# Fitting an antibody to a bacterial chemotaxis protein

A tyrosine, with a tiny glycine beside it, marks a mostly helical site on the target, a bacterial chemotaxis protein. The binder is an antibody Fv whose heavy chain (HC) and light chain (LC) are each numbered sequentially. All structures are computed, and every outcome comes from comparing predictions rather than from measurement.

Target: MVTVDTAWTQQALDSLRVVRRKLYAIPESELGAMSLDDQVKYGDSLHQTGLAILKLEAAKLKGVNDQFKEKEEGLKDAAVRLESDASALADAVKIIRVISDGIKLVTNIVTLLR

Starting design: VH: QVQLVQSGAEVKKPGASVKVSCKASGYTFLTYFIHWVRQAPGQGLEYMGWIFPDLGKTNYAQKFQGRVTMTRDTSISTVYMEVRRLRSDDTAVYYCATLTSSGAVWGQGTLVTVSS VL: DIVMTQSPSSLSASVGDRVTITCRASQNIKIILHWYQHEPGKAPKLLIYAASNLKGGVTSRFSGSGSGTDFTLTISTLQPEDFATYYCLQHGRRPLTFGGGTKVDIK

Predicted starting complex, target first:
Amino acid sequence: MVTVDTAWTQQALDSLRVVRRKLYAIPESELGAMSLDDQVKYGDSLHQTGLAILKLEAAKLKGVNDQFKEKEEGLKDAAVRLESDASALADAVKIIRVISDGIKLVTNIVTLLR
Amino acid sequence: QVQLVQSGAEVKKPGASVKVSCKASGYTFLTYFIHWVRQAPGQGLEYMGWIFPDLGKTNYAQKFQGRVTMTRDTSISTVYMEVRRLRSDDTAVYYCATLTSSGAVWGQGTLVTVSS
Amino acid sequence: DIVMTQSPSSLSASVGDRVTITCRASQNIKIILHWYQHEPGKAPKLLIYAASNLKGGVTSRFSGSGSGTDFTLTISTLQPEDFATYYCLQHGRRPLTFGGGTKVDIK
């Protein structure tokens, strides 16, 4: 196990916490107006974002394997891009769809942890 | 393997309340919206609303607004649906379900009978 | 609310018959219509989703078609286990609404 790059992991965490806050902020009225598919994307995206945050918090304390270390900058880039893309939008459905697509890159890298 | 298991049948008098439970197993309880649907005798299925258990967010169909409350207990992976001020036309089988565009998992149903 | 008009309300047919059930939506719902089989005392079972897609594990005797406002469920060769009530469900527009159901009795 090796120590994470504190700056890159912290940037990823900061970005993912913004993404999670945007999901939290979507009101009941908007959630009720969207398709069943978009409701599934909402629930899955919120879960995956929260799980990624928890795993990265743990990685800051426990260290990571070499496979994750090789991907750490890519993870930061994916998380920052996700935050930027989601933050550029106001429409709840578009926000959910962008997060649902972009969180897959984050999830793929985070599965290397632990 | 997702399962939804509901509480047992209930008999109530007009004016009372009923609270039906729906316990989830076999999947992440927090990732799905739980929808409630009922069927009165001789009638079709009627949509009531949903709860998103992770955040406790709810949305009720207009007909039920003000009489229905949905809550959850995340520690036991259970949602609850309460109908207050029961009337005889609230007699129905009540279902919880995860509804998606590609499928659904339904609870077994809970018969609530409202009679004098 | 979208009214789903389902026809017929009931029918009787023999094993081996082709059965056709229709739903008409009061407004365009694109293809966001699902077909359920419901036996008394059991939970509804999804057969067809998004108008024409067969749910995994469901026999290919069931098929669905349609878009917009007119939708059809077909049972190609009726079997004894197909005795049930069939419902369409739309989610093309909020709130979700069901058709009135079609009870299929086997002669």

## Variant 1

Problem: What is the expected affinity change on swapping HC isoleucine 34 to methionine and HC aspartate 54 to lysine?

Solution: A large decrease. HC position 34 has no stable target contact either way. HC Asp54 grazes target Leu46, whereas the lysine packs against and hydrogen-bonds to target Tyr24. Contacts appear at target Asp44 and His47, but packing is lost at Val40, Gly43 and Leu46. Neither swap can be blamed alone.

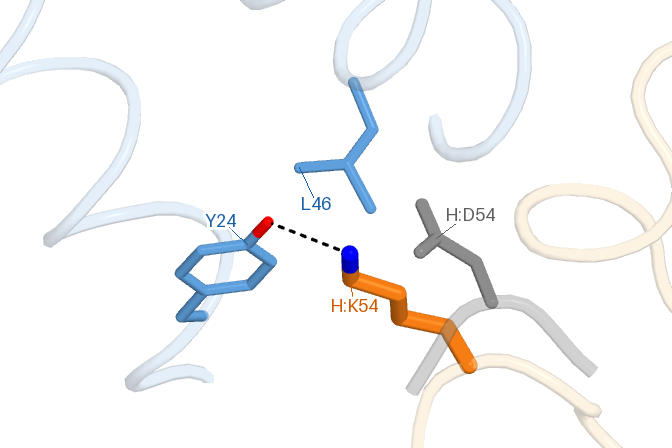
HC aspartate 54 (gray) to lysine (orange), with target Tyr24 and Leu46 in blue. Dashes in these pictures mark polar contacts in a single prediction; the description keeps to bonds found in a majority of the models.

## Variant 2

Problem: Say we swap HC phenylalanine 52 to arginine. Gain, loss, or no real change in predicted binding?

Solution: A large loss. In CDR-H2, the ring lies against target Tyr42, Gly43 and Leu46. With arginine, no reliable pose emerges, perhaps because this largely nonpolar patch cannot compensate a buried charge.

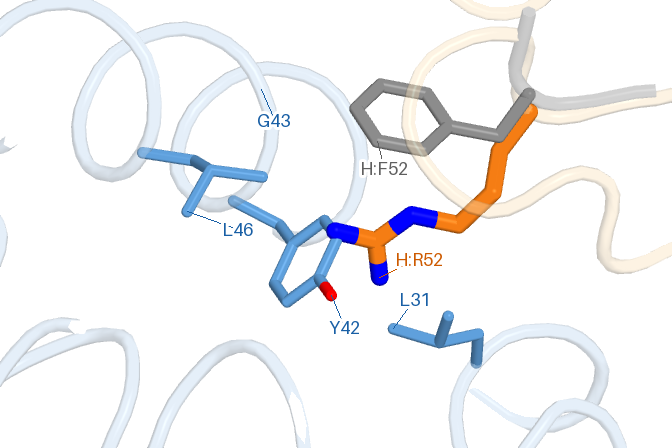
HC phenylalanine 52 to arginine, overlaid on the earlier pose, with target Tyr42, Gly43 and Leu46.

## Variant 3

Problem: Could HC phenylalanine 33 to tyrosine cost the binder some grip?

Solution: Yes, the predicted grip loosens sharply. This CDR-H1 ring nestles against target Leu31, Gln39 and Tyr42. Tyrosine adds only a hydroxyl, yet the binder's placement becomes uncertain, suggesting little tolerance for extra bulk or polarity.

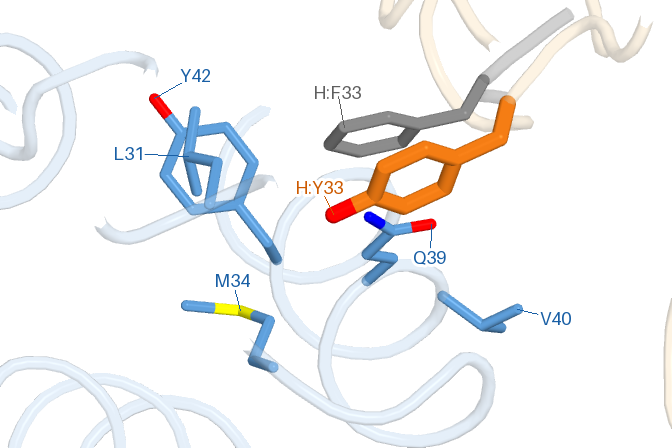
HC phenylalanine 33 to tyrosine, overlaid on the earlier pose, with target Leu31, Gln39 and Tyr42.

## Variant 4

Problem: How does HC threonine 31 to serine stack up against the running best on modelled binding?

Solution: Far behind it. The CDR-H1 threonine rests against target Gly43 and His47, which serine only brushes, probably for want of the methyl group. Other HC residues pick up target Asp44 and His47 but release Asp37 and Val40.

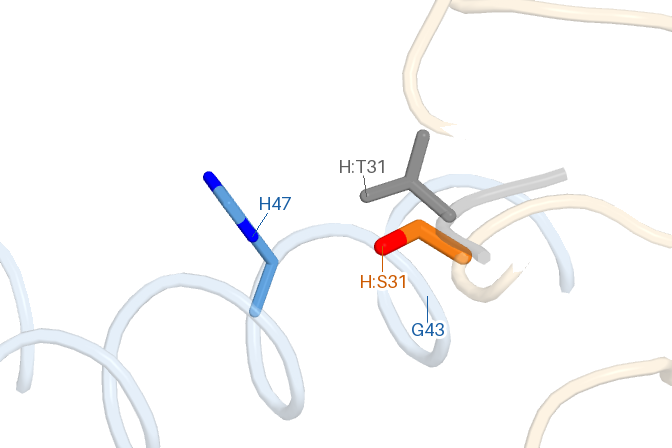
HC threonine 31 to serine, with target Gly43 and His47.

## Variant 5

Problem: For predicted binding, is HC aspartate 54 to leucine with LC arginine 94 to glycine an upgrade or a downgrade?

Solution: An upgrade, and both swaps enter the running best. HC Leu54 packs against target Leu46, which the aspartate hardly reaches, taking over that contact from HC Leu55. LC Gly94 gives up the arginine's hydrogen bond to the target Gly32 backbone and most of its packing against Gly32 and Ala33. Pairing leucines plausibly helps, but the credit cannot be divided.

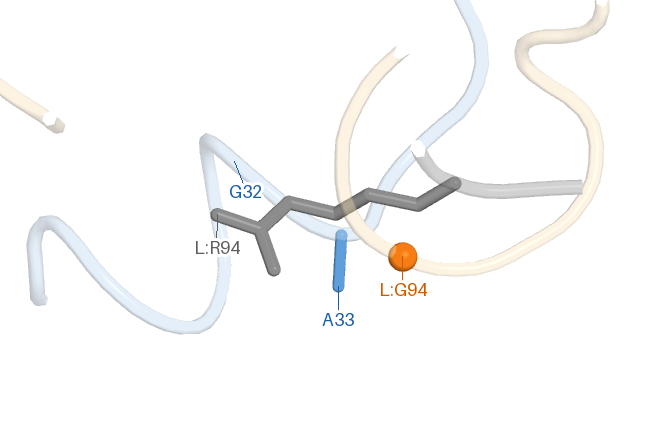
LC arginine 94 to glycine, with target Gly32 and Ala33.

## Variant 6

Problem: What is the expected affinity change for HC tryptophan 50 to lysine?

Solution: A large decrease. The broad CDR-H2 ring covers target Glu28, Leu31 and Gly32, while lysine yields no dependable pose. A slender, charged chain probably cannot replace that flat surface.

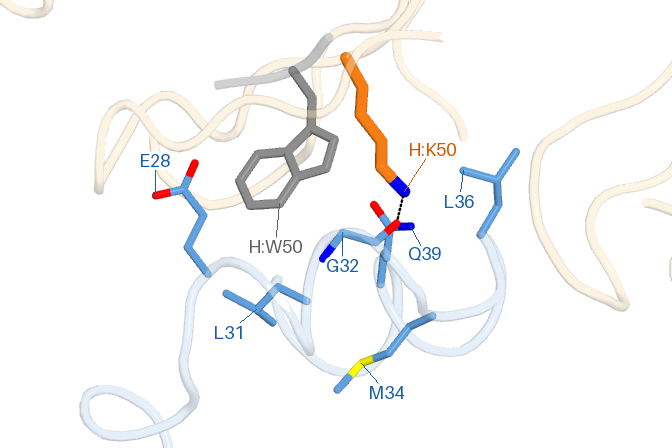
HC tryptophan 50 to lysine, with target Glu28, Leu31 and Gly32.

## Variant 7

Problem: Say we swap LC histidine 91 to phenylalanine. Gain, loss, or no real change in predicted binding?

Solution: No real change, so histidine stays. From CDR-L3 it touches target Ser35, Leu36 and Gln39 and hydrogen-bonds to the Leu36 backbone. Phenylalanine keeps only the Leu36 packing, where its more hydrophobic ring may offset the losses.

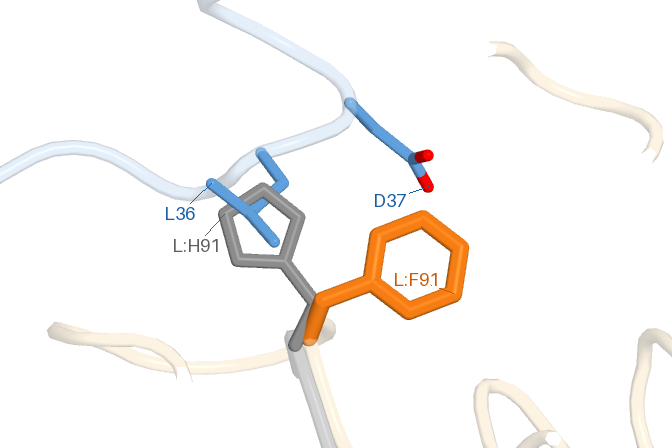
LC histidine 91 to phenylalanine, the earlier binder overlaid on the new pose, with target Leu36 and Asp37.

## Variant 8

Problem: Could HC threonine 31 to isoleucine cost the binder some grip?

Solution: No, the predicted grip tightens, and the swap is kept. Both residues meet target Gly43 and His47, but the larger, nonpolar isoleucine may cover them better, consistent with serine's poor showing. The gain comes although HC Thr58 loses a backbone hydrogen bond to target Glu28 and LC Lys30 nears the like-charged target Arg97.

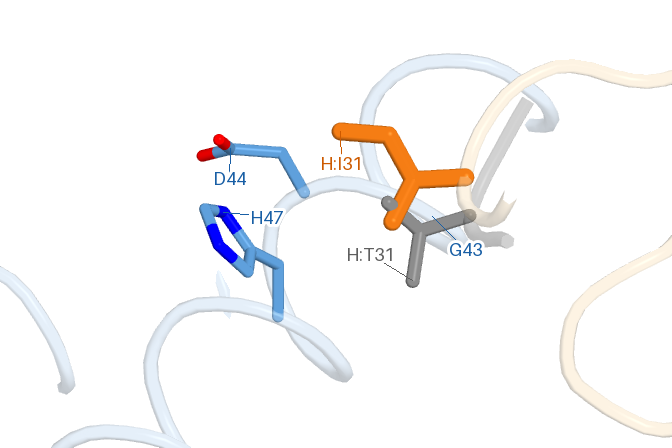
HC threonine 31 to isoleucine, with target Gly43, Asp44 and His47.

## Variant 9

Problem: How does HC leucine 54 to lysine stack up against the running best on modelled binding?

Solution: Behind it. Lysine still packs against target Leu46, LC Leu96 gains contact with target Leu36, and the like-charge pairing disappears. The contacts therefore do not explain the drop, though a charged tip may be unwelcome beside target Leu46.

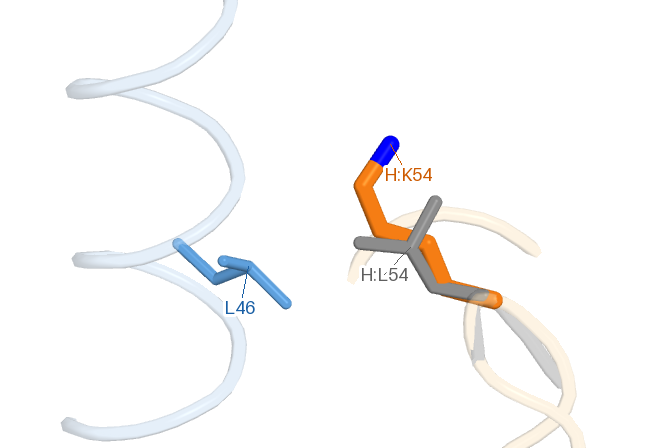
HC leucine 54 to lysine, with target Leu46.

## Variant 10

Problem: For predicted binding, is HC histidine 35 to serine an upgrade or a downgrade?

Solution: A large downgrade. The CDR-H1 histidine only skims target Gln39, and serine makes no lasting contact. So small a change hardly accounts for the result; the histidine may instead brace neighbouring binder rings.

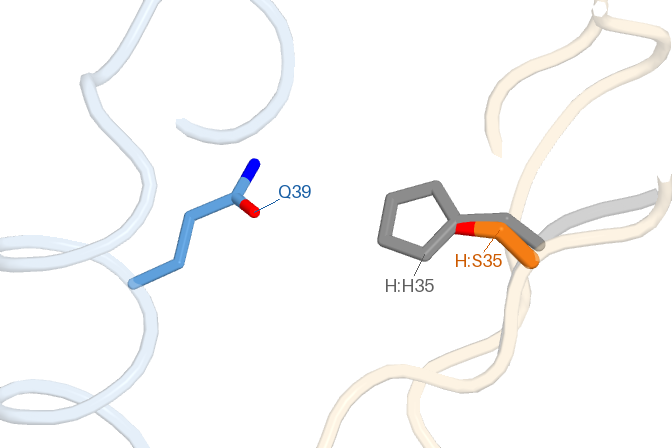
HC histidine 35 to serine, with target Gln39.

## Variant 11

Problem: What is the expected affinity change for HC phenylalanine 52 to leucine?

Solution: A large decrease. Leucine holds target Tyr42 but loses Gly43 and Leu46, while LC His91 loses target Ser35 and its backbone bond to target Leu36. Together with the arginine result, this suggests that the position needs a ring's breadth as well as hydrophobicity.

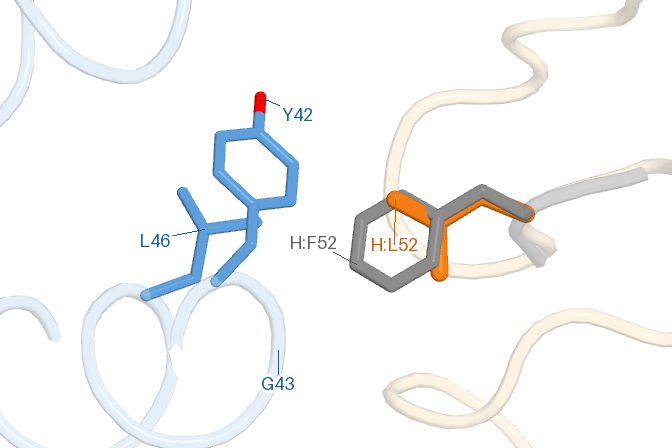
HC phenylalanine 52 to leucine, with target Tyr42, Gly43 and Leu46.

## Variant 12

Problem: Say we swap HC lysine 57 to leucine. Gain, loss, or no real change in predicted binding?

Solution: A large loss. The CDR-H2 lysine hydrogen-bonds to the backbone of target Tyr24 and Ile26 and leans on Glu28. Leucine preserves the packing, but its side chain cannot donate hydrogen bonds, the likely cause of the drop.

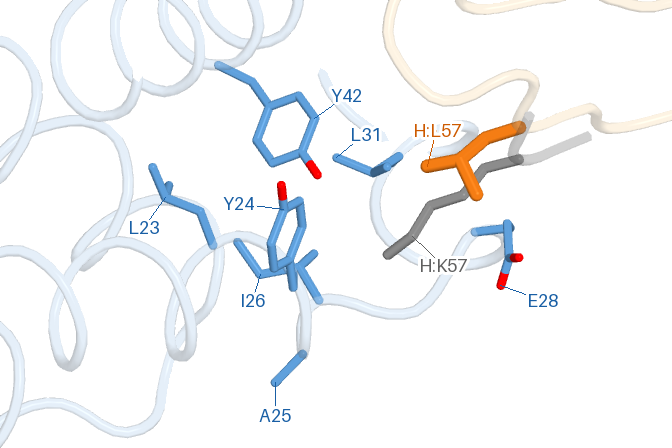
HC lysine 57 to leucine, with target Tyr24, Ile26 and Glu28.

## Variant 13

Problem: Could LC histidine 91 to leucine cost the binder some grip?

Solution: Yes, the predicted grip loosens. In the running best, histidine hydrogen-bonds to target Gln39 and the Met34 backbone, pairs backbones with Leu36, and touches Ser35 and Leu36. Leucine retains only the Leu36 packing. Phenylalanine keeps just that contact too, without penalty, so a flat ring may matter more than the bonds.

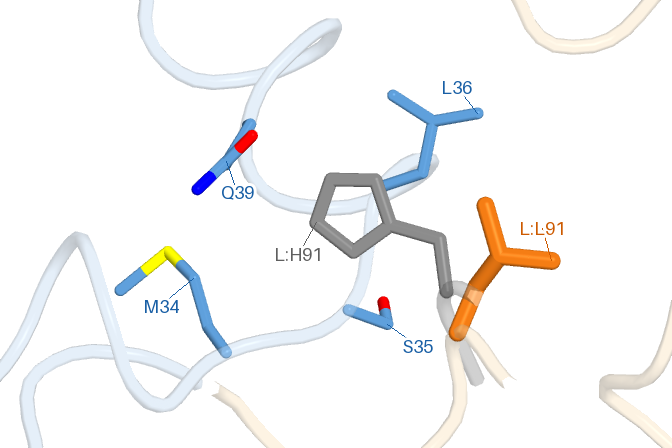
LC histidine 91 to leucine, with target Met34, Ser35, Leu36 and Gln39.

## Variant 14

Problem: How does HC isoleucine 31 to leucine with HC phenylalanine 33 to histidine stack up against the running best on modelled binding?

Solution: Far behind it, and the pose shifts. HC Leu31 keeps target Gly43 and His47 and adds Leu46. HC His33 meets target Leu36 and hydrogen-bonds to Gln39, but leaves target Leu31 and Tyr42. Losing that nonpolar packing is a plausible cause, although neither swap is tested alone.

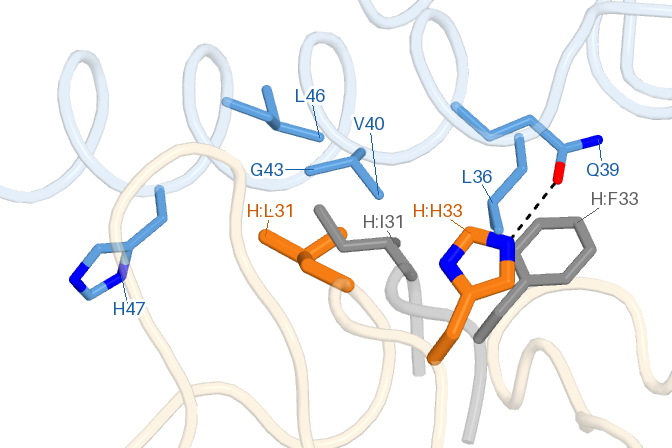
HC isoleucine 31 to leucine and phenylalanine 33 to histidine, the earlier binder overlaid on the new pose, with target Leu36, Gln39, Gly43 and His47.

## Variant 15

Problem: For predicted binding, is LC glycine 92 to tyrosine an upgrade or a downgrade?

Solution: An upgrade, and it is carried forward. Both residues merely graze target Ser35, so the benefit may be indirect, perhaps through the shape of CDR-L3. HC Thr58 regains its backbone bond to target Glu28, HC Thr100 meets target Val40, LC Leu96 meets target Leu36, and LC Lys30 leaves target Arg97. In exchange, HC Trp50 loses target Glu28 and LC His91 loses target Ser35.

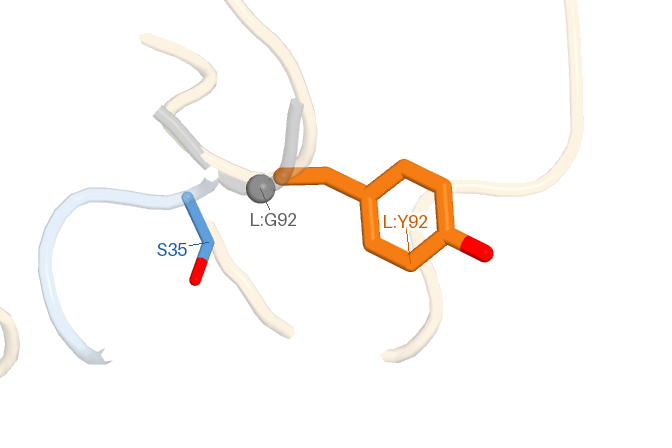
LC glycine 92 to tyrosine, with target Ser35.

## Variant 16

Problem: What is the expected affinity change for HC phenylalanine 33 to glutamine?

Solution: A large decrease. Phenylalanine's fit against target Leu31, Gln39 and Tyr42 gives way to an uncertain pose. Like tyrosine and histidine, glutamine brings polarity to a spot that appears to prefer a nonpolar ring.

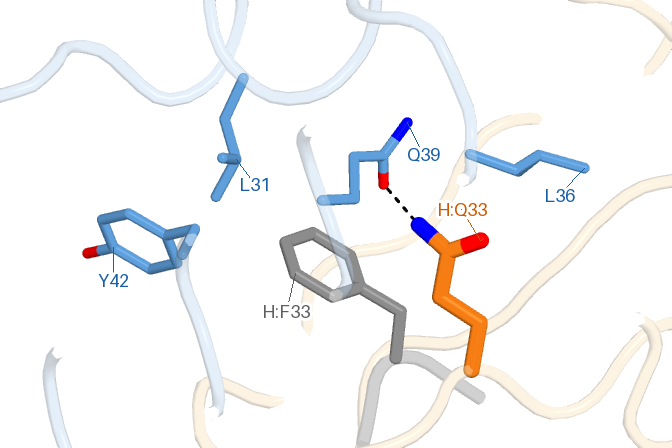
HC phenylalanine 33 to glutamine, with target Leu31, Gln39 and Tyr42.

## What this target wants

The overall best carries HC Ile31, HC Leu54, LC Tyr92 and LC Gly94. It is predicted to bind far better than the start, with a confidently modelled interface.

Final design: VH: QVQLVQSGAEVKKPGASVKVSCKASGYTFLIYFIHWVRQAPGQGLEYMGWIFPLLGKTNYAQKFQGRVTMTRDTSISTVYMEVRRLRSDDTAVYYCATLTSSGAVWGQGTLVTVSS VL: DIVMTQSPSSLSASVGDRVTITCRASQNIKIILHWYQHEPGKAPKLLIYAASNLKGGVTSRFSGSGSGTDFTLTISTLQPEDFATYYCLQHYRGPLTFGGGTKVDIK

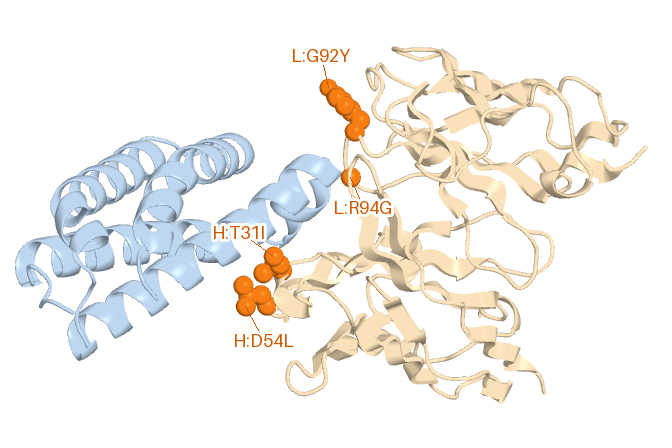
The final complex, with the target pale blue, the binder pale orange and the changed side chains as orange spheres.

The predictions favor an aromatic core of HC Phe33, Trp50 and Phe52, spread over target Leu31, Gly32, Gln39, Tyr42, Gly43 and Leu46. Around it, they favor nonpolar bulk at HC 31, probably leucine at HC 54, and a hydrogen-bond donor, HC Lys57, facing the target backbone.

Near target Leu36, they favor histidine or phenylalanine at LC 91. HC His35 and LC Tyr92 are preferred despite scant direct contact. LC Gly94 ends up with backbone hydrogen bonds to target Ala33 and Met34, though its own contribution is untested.

The swaps to avoid, by these predictions, put charge or polarity into the core, trade its rings for slimmer chains, shrink HC 31 or HC 35, place lysine at HC 54, or remove the amine of HC Lys57.